A surface made of exposed aromatic rings and aliphatic side chains poses a problem of fit: a binder has to shield them from water while accommodating the polar groups at their edges. On this target, a cohesin domain-containing protein from Mycosphaerellales, the strands present Val53, Phe77, Phe109, Phe111 and Leu113, with Tyr118 on a loop and Gln51, Asp81 and Thr122 nearby. Every structure here is a prediction, and every verdict on binding is computed from those structures rather than measured.

The target sequence is: MRNAAVITSALSLLAASASARIIAIAAPRTVAAGSTVVLQIIAEDDIQANQDVAISFGLESGKAIPNSLGQLLTSKFLGPDMSNIADNFTAHVEIPASMPKGKAALTAFLFSLDGAAYEPNTETFELITTVGKFTSSEYVRSG

The starting design, a 67-residue minibinder, is: MTEEEKEELKKMYEEKIRKLPLWLRILNNLLPELSGKDRERLEKIIKILEKQFEKDVEKLEELEKNS

Here is the predicted structure of the unmutated complex.
Amino acid sequence: MRNAAVITSALSLLAASASARIIAIAAPRTVAAGSTVVLQIIAEDDIQANQDVAISFGLESGKAIPNSLGQLLTSKFLGPDMSNIADNFTAHVEIPASMPKGKAALTAFLFSLDGAAYEPNTETFELITTVGKFTSSEYVRSG
Amino acid sequence: MTEEEKEELKKMYEEKIRKLPLWLRILNNLLPELSGKDRERLEKIIKILEKQFEKDVEKLEELEKNS
Repeated sequence: MRNAAVITSALSLLAASASARIIAIAAPRTVAAGSTVVLQIIAEDDIQANQDVAISFGLESGKAIPNSLGQLLTSKFLGPDMSNIADNFTAHVEIPASMPKGKAALTAFLFSLDGAAYEPNTETFELITTVGKFTSSEYVRSG
Repeated sequence: MTEEEKEELKKMYEEKIRKLPLWLRILNNLLPELSGKDRERLEKIIKILEKQFEKDVEKLEELEKNS
């Protein structure tokens, strides 16, 4: 365990960029309308040369709308100058009080810049949650 | 350039133009939340994207004018 820094140094020789790739989002299986809930941004270790810039979350009653967030909940900056890496993997969102009870699609758009040419890229993550009376402790994952 | 190649190029620029306004709106709304190096970096990114948008619109207009 003491040699984790050596492993990190070997990975640094392979790439000059971030060591994590966002692969999914997660939300409580049930969310209470009008409440603030914590979303998880799930990442895995990866060696890549792209730059995550921002992630935006939206909610739509029923099914997701193609190429749309539905109602925008919040956006989160993902810049490398963040002082707390753990905070880059959660997002606090307010569920609108007016949200109808029942199934709802939670959609995230991840904006990144690929390569030295700063080529824009958008990746989409979707899951179904249920708007109800209480926010559950159990989570569901996109994918 | 062939007509087929021109049409593919038009589609490429139309797609770039379509996606960029959403991100510019989102990123501009994030700026007030940021300070220091994060704000400076996001300001540079927004400027790059605005220049790309202007160029993409000009290119699409040229392609439509010549078709």

Two binder helices meet the site. From the first, Trp23 rests on the target's Phe109, Leu110 and Phe111 and hydrogen-bonds to Thr122, while Leu27 touches Phe111. The binder's Leu30, Leu34, Asp38 and Leu42 gather around target Phe77. Along the second helix, Arg41, Ile45, Ile48 and Leu49 reach the target's Gln51, Leu113, Tyr118 and Phe111, respectively. This design is the running best at the outset, and all mutations are made in the binder.

The first mutant has phenylalanine in place of Trp23 and methionine in place of Leu34, and it ranks far worse. Lacking the indole NH, phenylalanine cannot hydrogen-bond to target Thr122, and it shifts from Phe109 toward Val53 and Leu113. The binder's Leu27 and Leu49 also lose target Phe111, whereas Met34 keeps Phe77. The disturbance seems centred on position 23, though the mutations are not separated.

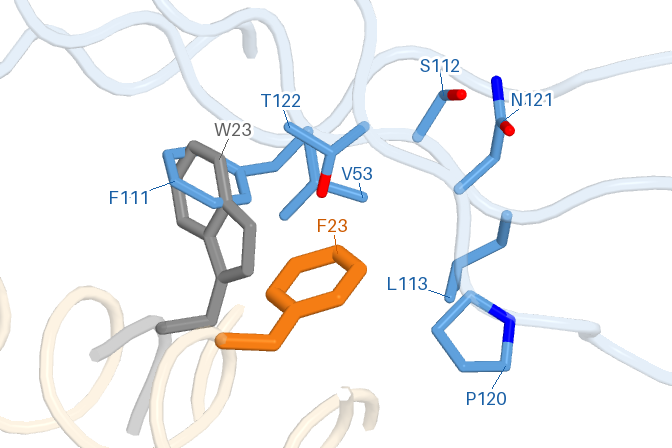
Phenylalanine in place of Trp23 near target Phe111, Leu113 and Thr122, with the old side chain gray, the new one orange and target residues blue. Only one of the repeated predictions is pictured each time, with dashes for its possible hydrogen bonds; the discussion ignores those that don't recur across predictions.

Arginine in place of Asp38, with tyrosine in place of Leu42, gives a far poorer predicted binder. Asp38 lies close to the target's Asp81, so reversing its charge looks attractive. Yet the mutant has no reliable placement on the target. Both original residues touch target Phe77, and two larger replacements may crowd that ring.

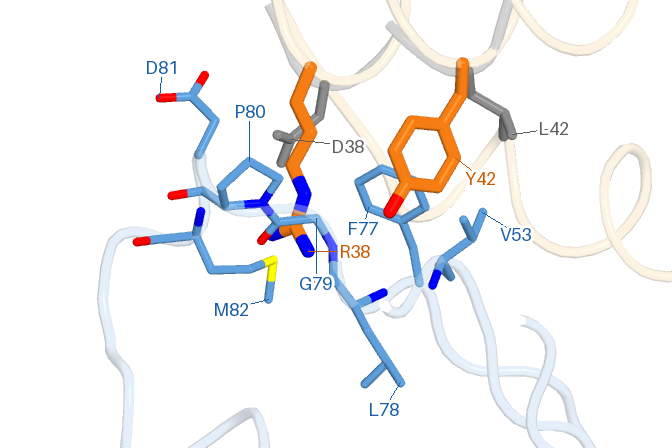
Arginine in place of Asp38 and tyrosine in place of Leu42, laid onto the earlier pose by target Phe77 and Asp81.

With glutamine in place of Trp23 and valine in place of Ile26, the design ranks far worse, and its position becomes uncertain. Ile26 only grazes the target's Ser56 and Ser75, making tryptophan the likelier loss. Glutamine can donate a hydrogen bond but offers no broad ring to cover target Phe109 and Phe111.

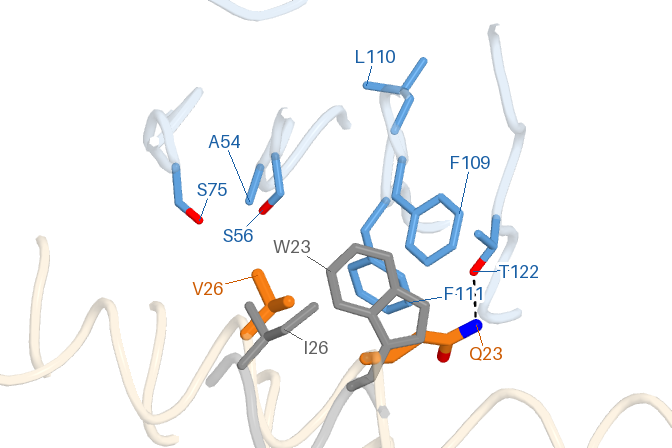
Glutamine in place of Trp23 and valine in place of Ile26, near target Ser56, Phe109, Phe111 and Thr122.

Lysine in place of Leu27 and phenylalanine in place of Leu34 also make a far poorer predicted binder. No dependable complex emerges. Lysine brings a charge where leucine covered target Phe111, which could be costly to bury, and the new ring may fit badly beside target Phe77.

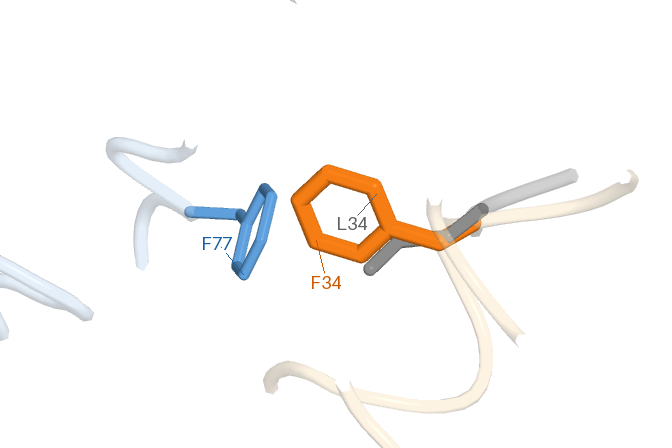
Phenylalanine in place of Leu34, laid onto the earlier pose beside target Phe77.

A mutant with glycine in place of Asp38 and valine in place of Leu42 ranks worse. Val42 still meets target Phe77, but Gly38 hardly reaches it and the binder's Leu30 lets go. Trp23 also trades the target's Phe109 and Leu110 for Pro120. Thinner packing, and perhaps glycine's weak helix preference, appear to outweigh any relief of charge repulsion.

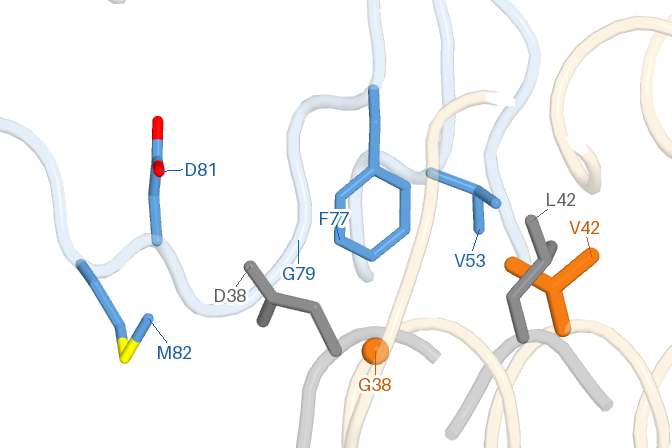
Glycine in place of Asp38 and valine in place of Leu42, near target Phe77 and Asp81.

Next come valine in place of Ile26, tyrosine in place of Asp38, glutamine in place of Arg41 and alanine in place of Ile48, and the mutant ranks far worse. Its binding mode is unresolved. Shortening residues 41 and 48 plausibly uncovers the target's Pro80 and Tyr118, but no single mutation can be blamed.

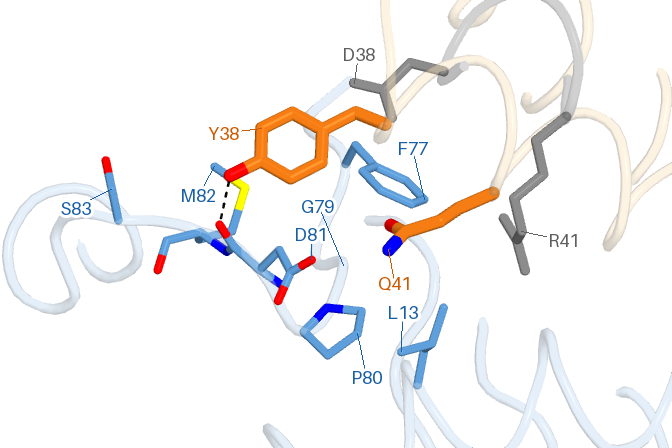
Tyrosine in place of Asp38 and glutamine in place of Arg41, near target Phe77, Pro80 and Asp81.

Phenylalanine in place of Leu42 and proline in place of Gln52 yield a far poorer predicted binder, again without a trustworthy pose. Gln52 has little contact to lose, but proline lacks a backbone NH and could bend the second helix. The larger side chain at 42 might also jostle target Phe77.

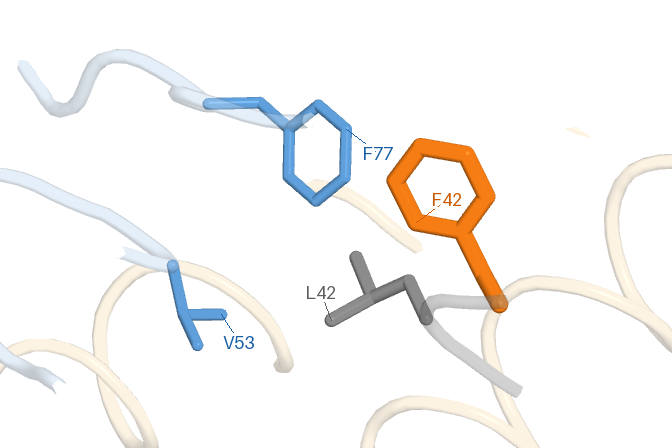
Phenylalanine in place of Leu42, laid onto the earlier pose by target Val53 and Phe77.

The mutant carrying valine in place of Glu15, valine in place of Ile26, proline in place of Lys47 and isoleucine in place of Gln52 ranks better. Where glutamine merely brushed the target, Ile52 settles against Pro120, a natural pairing of nonpolar surfaces and the likeliest source of the gain. Val26 remains peripheral, residues 15 and 47 make no lasting contact, and the binder's Leu22 leaves target Phe109. The contacts do not explain why a helical proline is tolerated. All four mutations pass into the new running best.

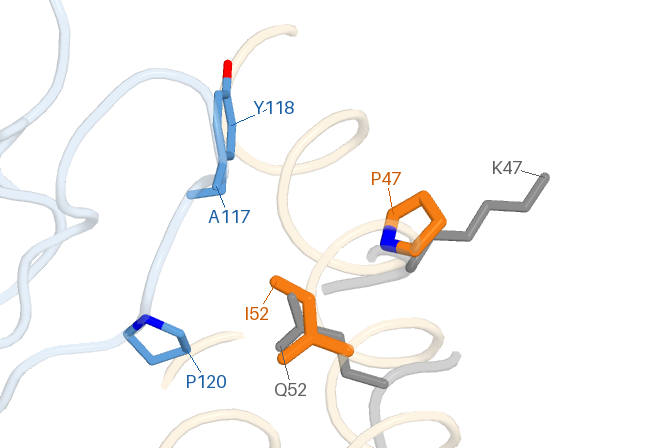
Isoleucine in place of Gln52 and proline in place of Lys47, with target Ala117, Tyr118 and Pro120.

On this background, leucine in place of Ile45 and aspartate in place of Leu49 rank far worse, and the model cannot place the binder with confidence. Aspartate probably pays heavily for shedding water against target Phe111. Leucine's different branching could also disturb the fit at target Val53 and Leu113.

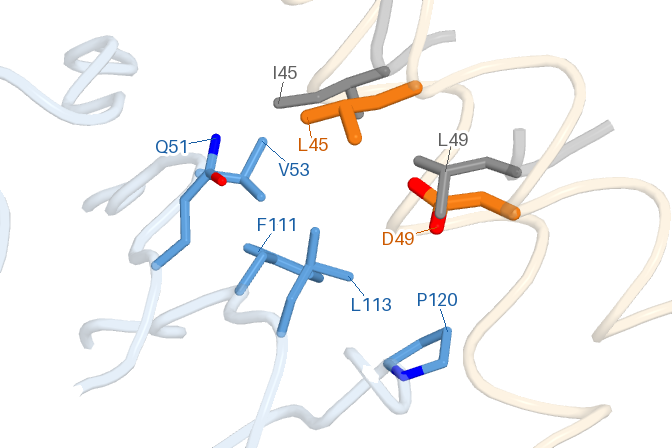
Leucine in place of Ile45 and aspartate in place of Leu49, near target Val53, Phe111 and Leu113.

Tyrosine in place of Leu34, together with glycine in place of Asp38, makes a far poorer predicted binder. Tyr34 still lies against target Phe77, Gly38 only skims it, and the binder's Leu27 loses target Phe111. That distant loss suggests that reshaping one end of the interface can unsettle its centre.

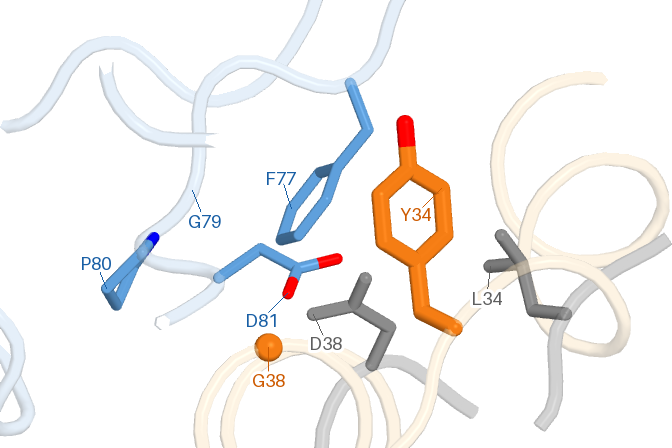
Glycine in place of Asp38 and tyrosine in place of Leu34, near target Phe77, Pro80 and Asp81.

Given methionine in place of Asp38 and tyrosine in place of Ile48, the design ranks far worse. Met38 keeps target Phe77 without the repulsion from Asp81. Tyr48 contacts the target's Leu113 and Tyr118 and hydrogen-bonds to the backbone of Ala117 and Tyr118, while the binder's Ile45 loses Leu113. These mostly favorable-looking contacts do not account for so large a drop.

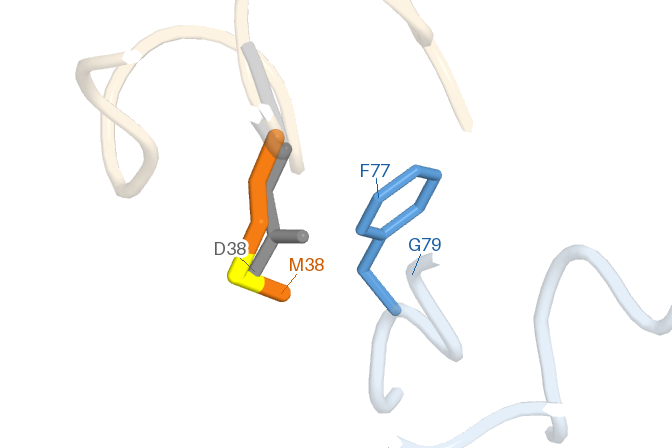
Methionine in place of Asp38 near target Phe77 and Gly79, with the old binder laid onto the new pose.

Another mutant combines tyrosine in place of Val26, isoleucine in place of Leu34, asparagine in place of Asp38 and methionine in place of Leu49, and it ranks far worse. There is no credible pose to inspect. Three mutations are fairly conservative, yet they alter residues touching target Phe77 and Phe111, while tyrosine adds bulk near target Ser56 and Ser75.

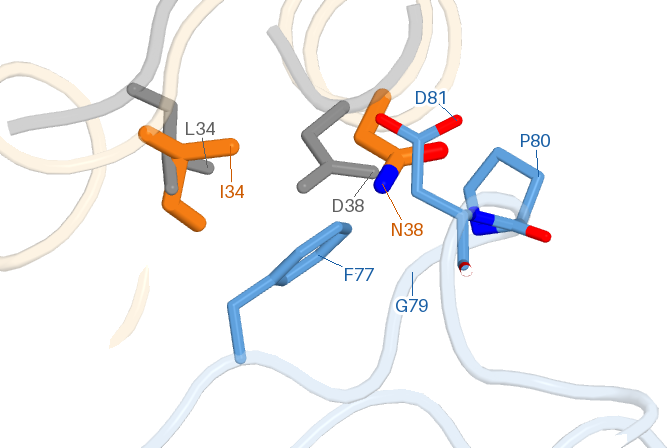
Asparagine in place of Asp38 and isoleucine in place of Leu34, laid onto the earlier pose by target Phe77 and Asp81.

Histidine in place of Val26 and asparagine in place of Arg41 produce a far poorer predicted binder, with no settled orientation. Arginine both hydrogen-bonds to target Gln51 and lies along Pro80. Asparagine is probably too short to span that surface, although histidine may share the responsibility.

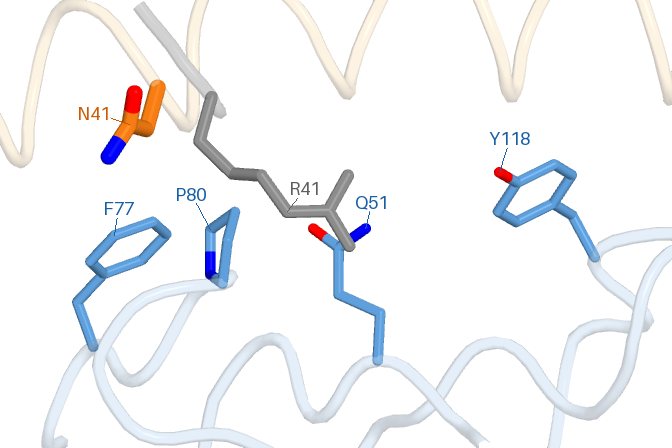
Asparagine in place of Arg41, near target Gln51, Phe77 and Pro80.

With glutamine in place of Lys16, valine in place of Leu27, glutamate in place of Asp38 and proline in place of Leu49, the mutant ranks far worse. Its docking is uncertain, and several causes are plausible. Glutamine cannot keep lysine's salt bridge to target Glu119, valine has less reach toward target Val53 and Phe111, and proline may distort the helix facing Phe111.

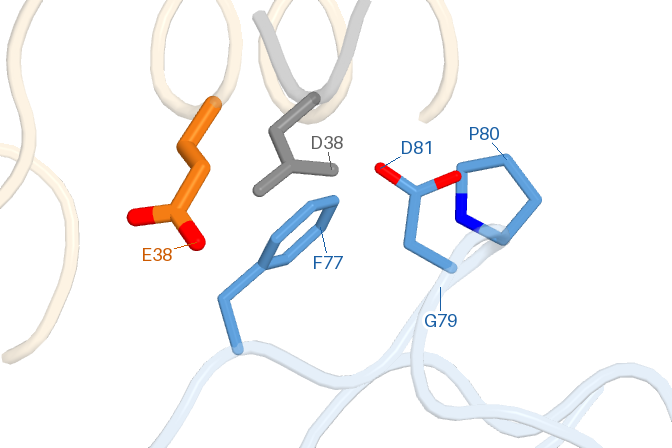
Glutamate in place of Asp38, near target Phe77, Pro80 and Asp81.

A far poorer predicted binder results from valine in place of Leu34, arginine in place of Lys37, glutamate in place of Leu42 and tyrosine in place of Leu49. No convincing complex is found. Lys37 makes only glancing contact, so suspicion falls on the charge and lost leucines beside target Phe77, or the added bulk against target Phe111.

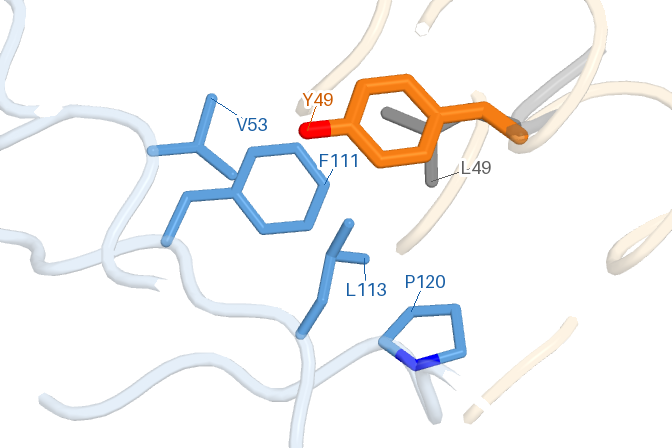
Tyrosine in place of Leu49, near target Val53, Phe111, Leu113 and Pro120.

Tryptophan in place of Arg41, paired with valine in place of Leu49, gives a better predicted binder. Arginine's hydrogen bond is gone, but the indole spreads across the target's Gln51, Val53, Phe77, Gly79 and Pro80. Val49 keeps target Phe111, and the binder's Ile45 gains target Tyr118. Broader coverage at 41 probably helps, though valine's share is unknown. Both mutations join the running best.

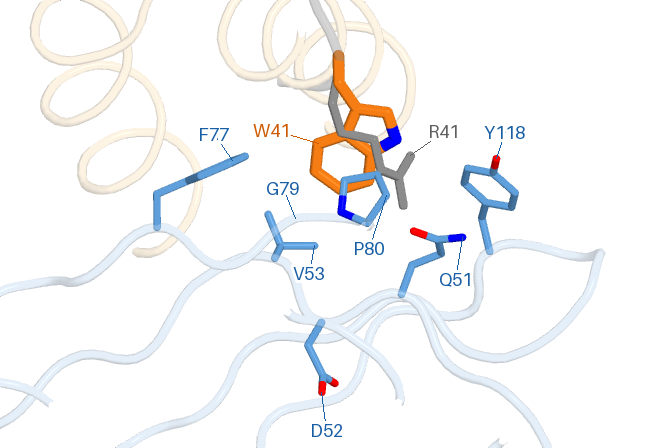
Tryptophan in place of Arg41, with target Gln51, Val53, Phe77, Gly79 and Pro80.

That mutant is the best overall, ranking far better than the start with a confidently predicted interface. It carries Val15, Val26, Trp41, Pro47, Val49 and Ile52.

Its sequence is: MTEEEKEELKKMYEVKIRKLPLWLRVLNNLLPELSGKDREWLEKIIPIVEKIFEKDVEKLEELEKNS

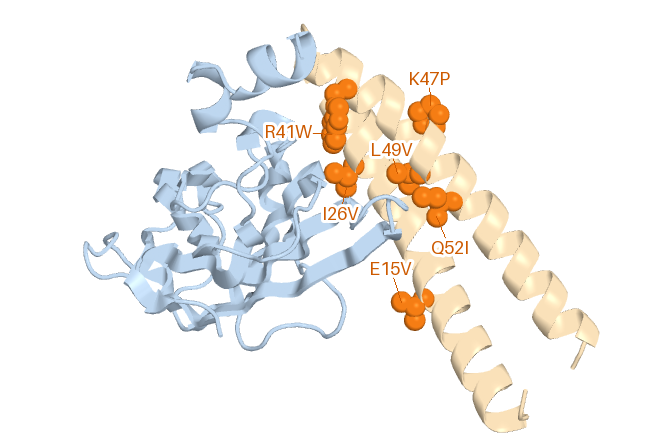
The whole final complex, with the target pale blue, the binder pale orange and side chains that differ from the start as orange spheres.

For this target, the predictions favor continuous nonpolar cover with two tryptophans, although no mutation was tested alone. Binder position 23 suits an indole that lies on target Phe109 and Phe111 while hydrogen-bonding to Thr122, and position 41 suits a broad ring between target Val53, Phe77 and Pro80. Aliphatic side chains supply most of the rest: leucines at 30, 34 and 42 around target Phe77, Leu20, Leu27 and Val49 around Phe111, and isoleucines at 45, 48 and 52 along Leu113, Tyr118 and Pro120. At the rim, binder Lys16 pairs with target Glu119.

The predictions argue against charges at binder positions 27, 42 and 49, aromatic rings at 34, 42 and 49, and smaller polar residues at 23 and 41. They also favor leaving Asp38 alone despite its proximity to target Asp81, since every mutant replacing it ranks worse, albeit always with other mutations present.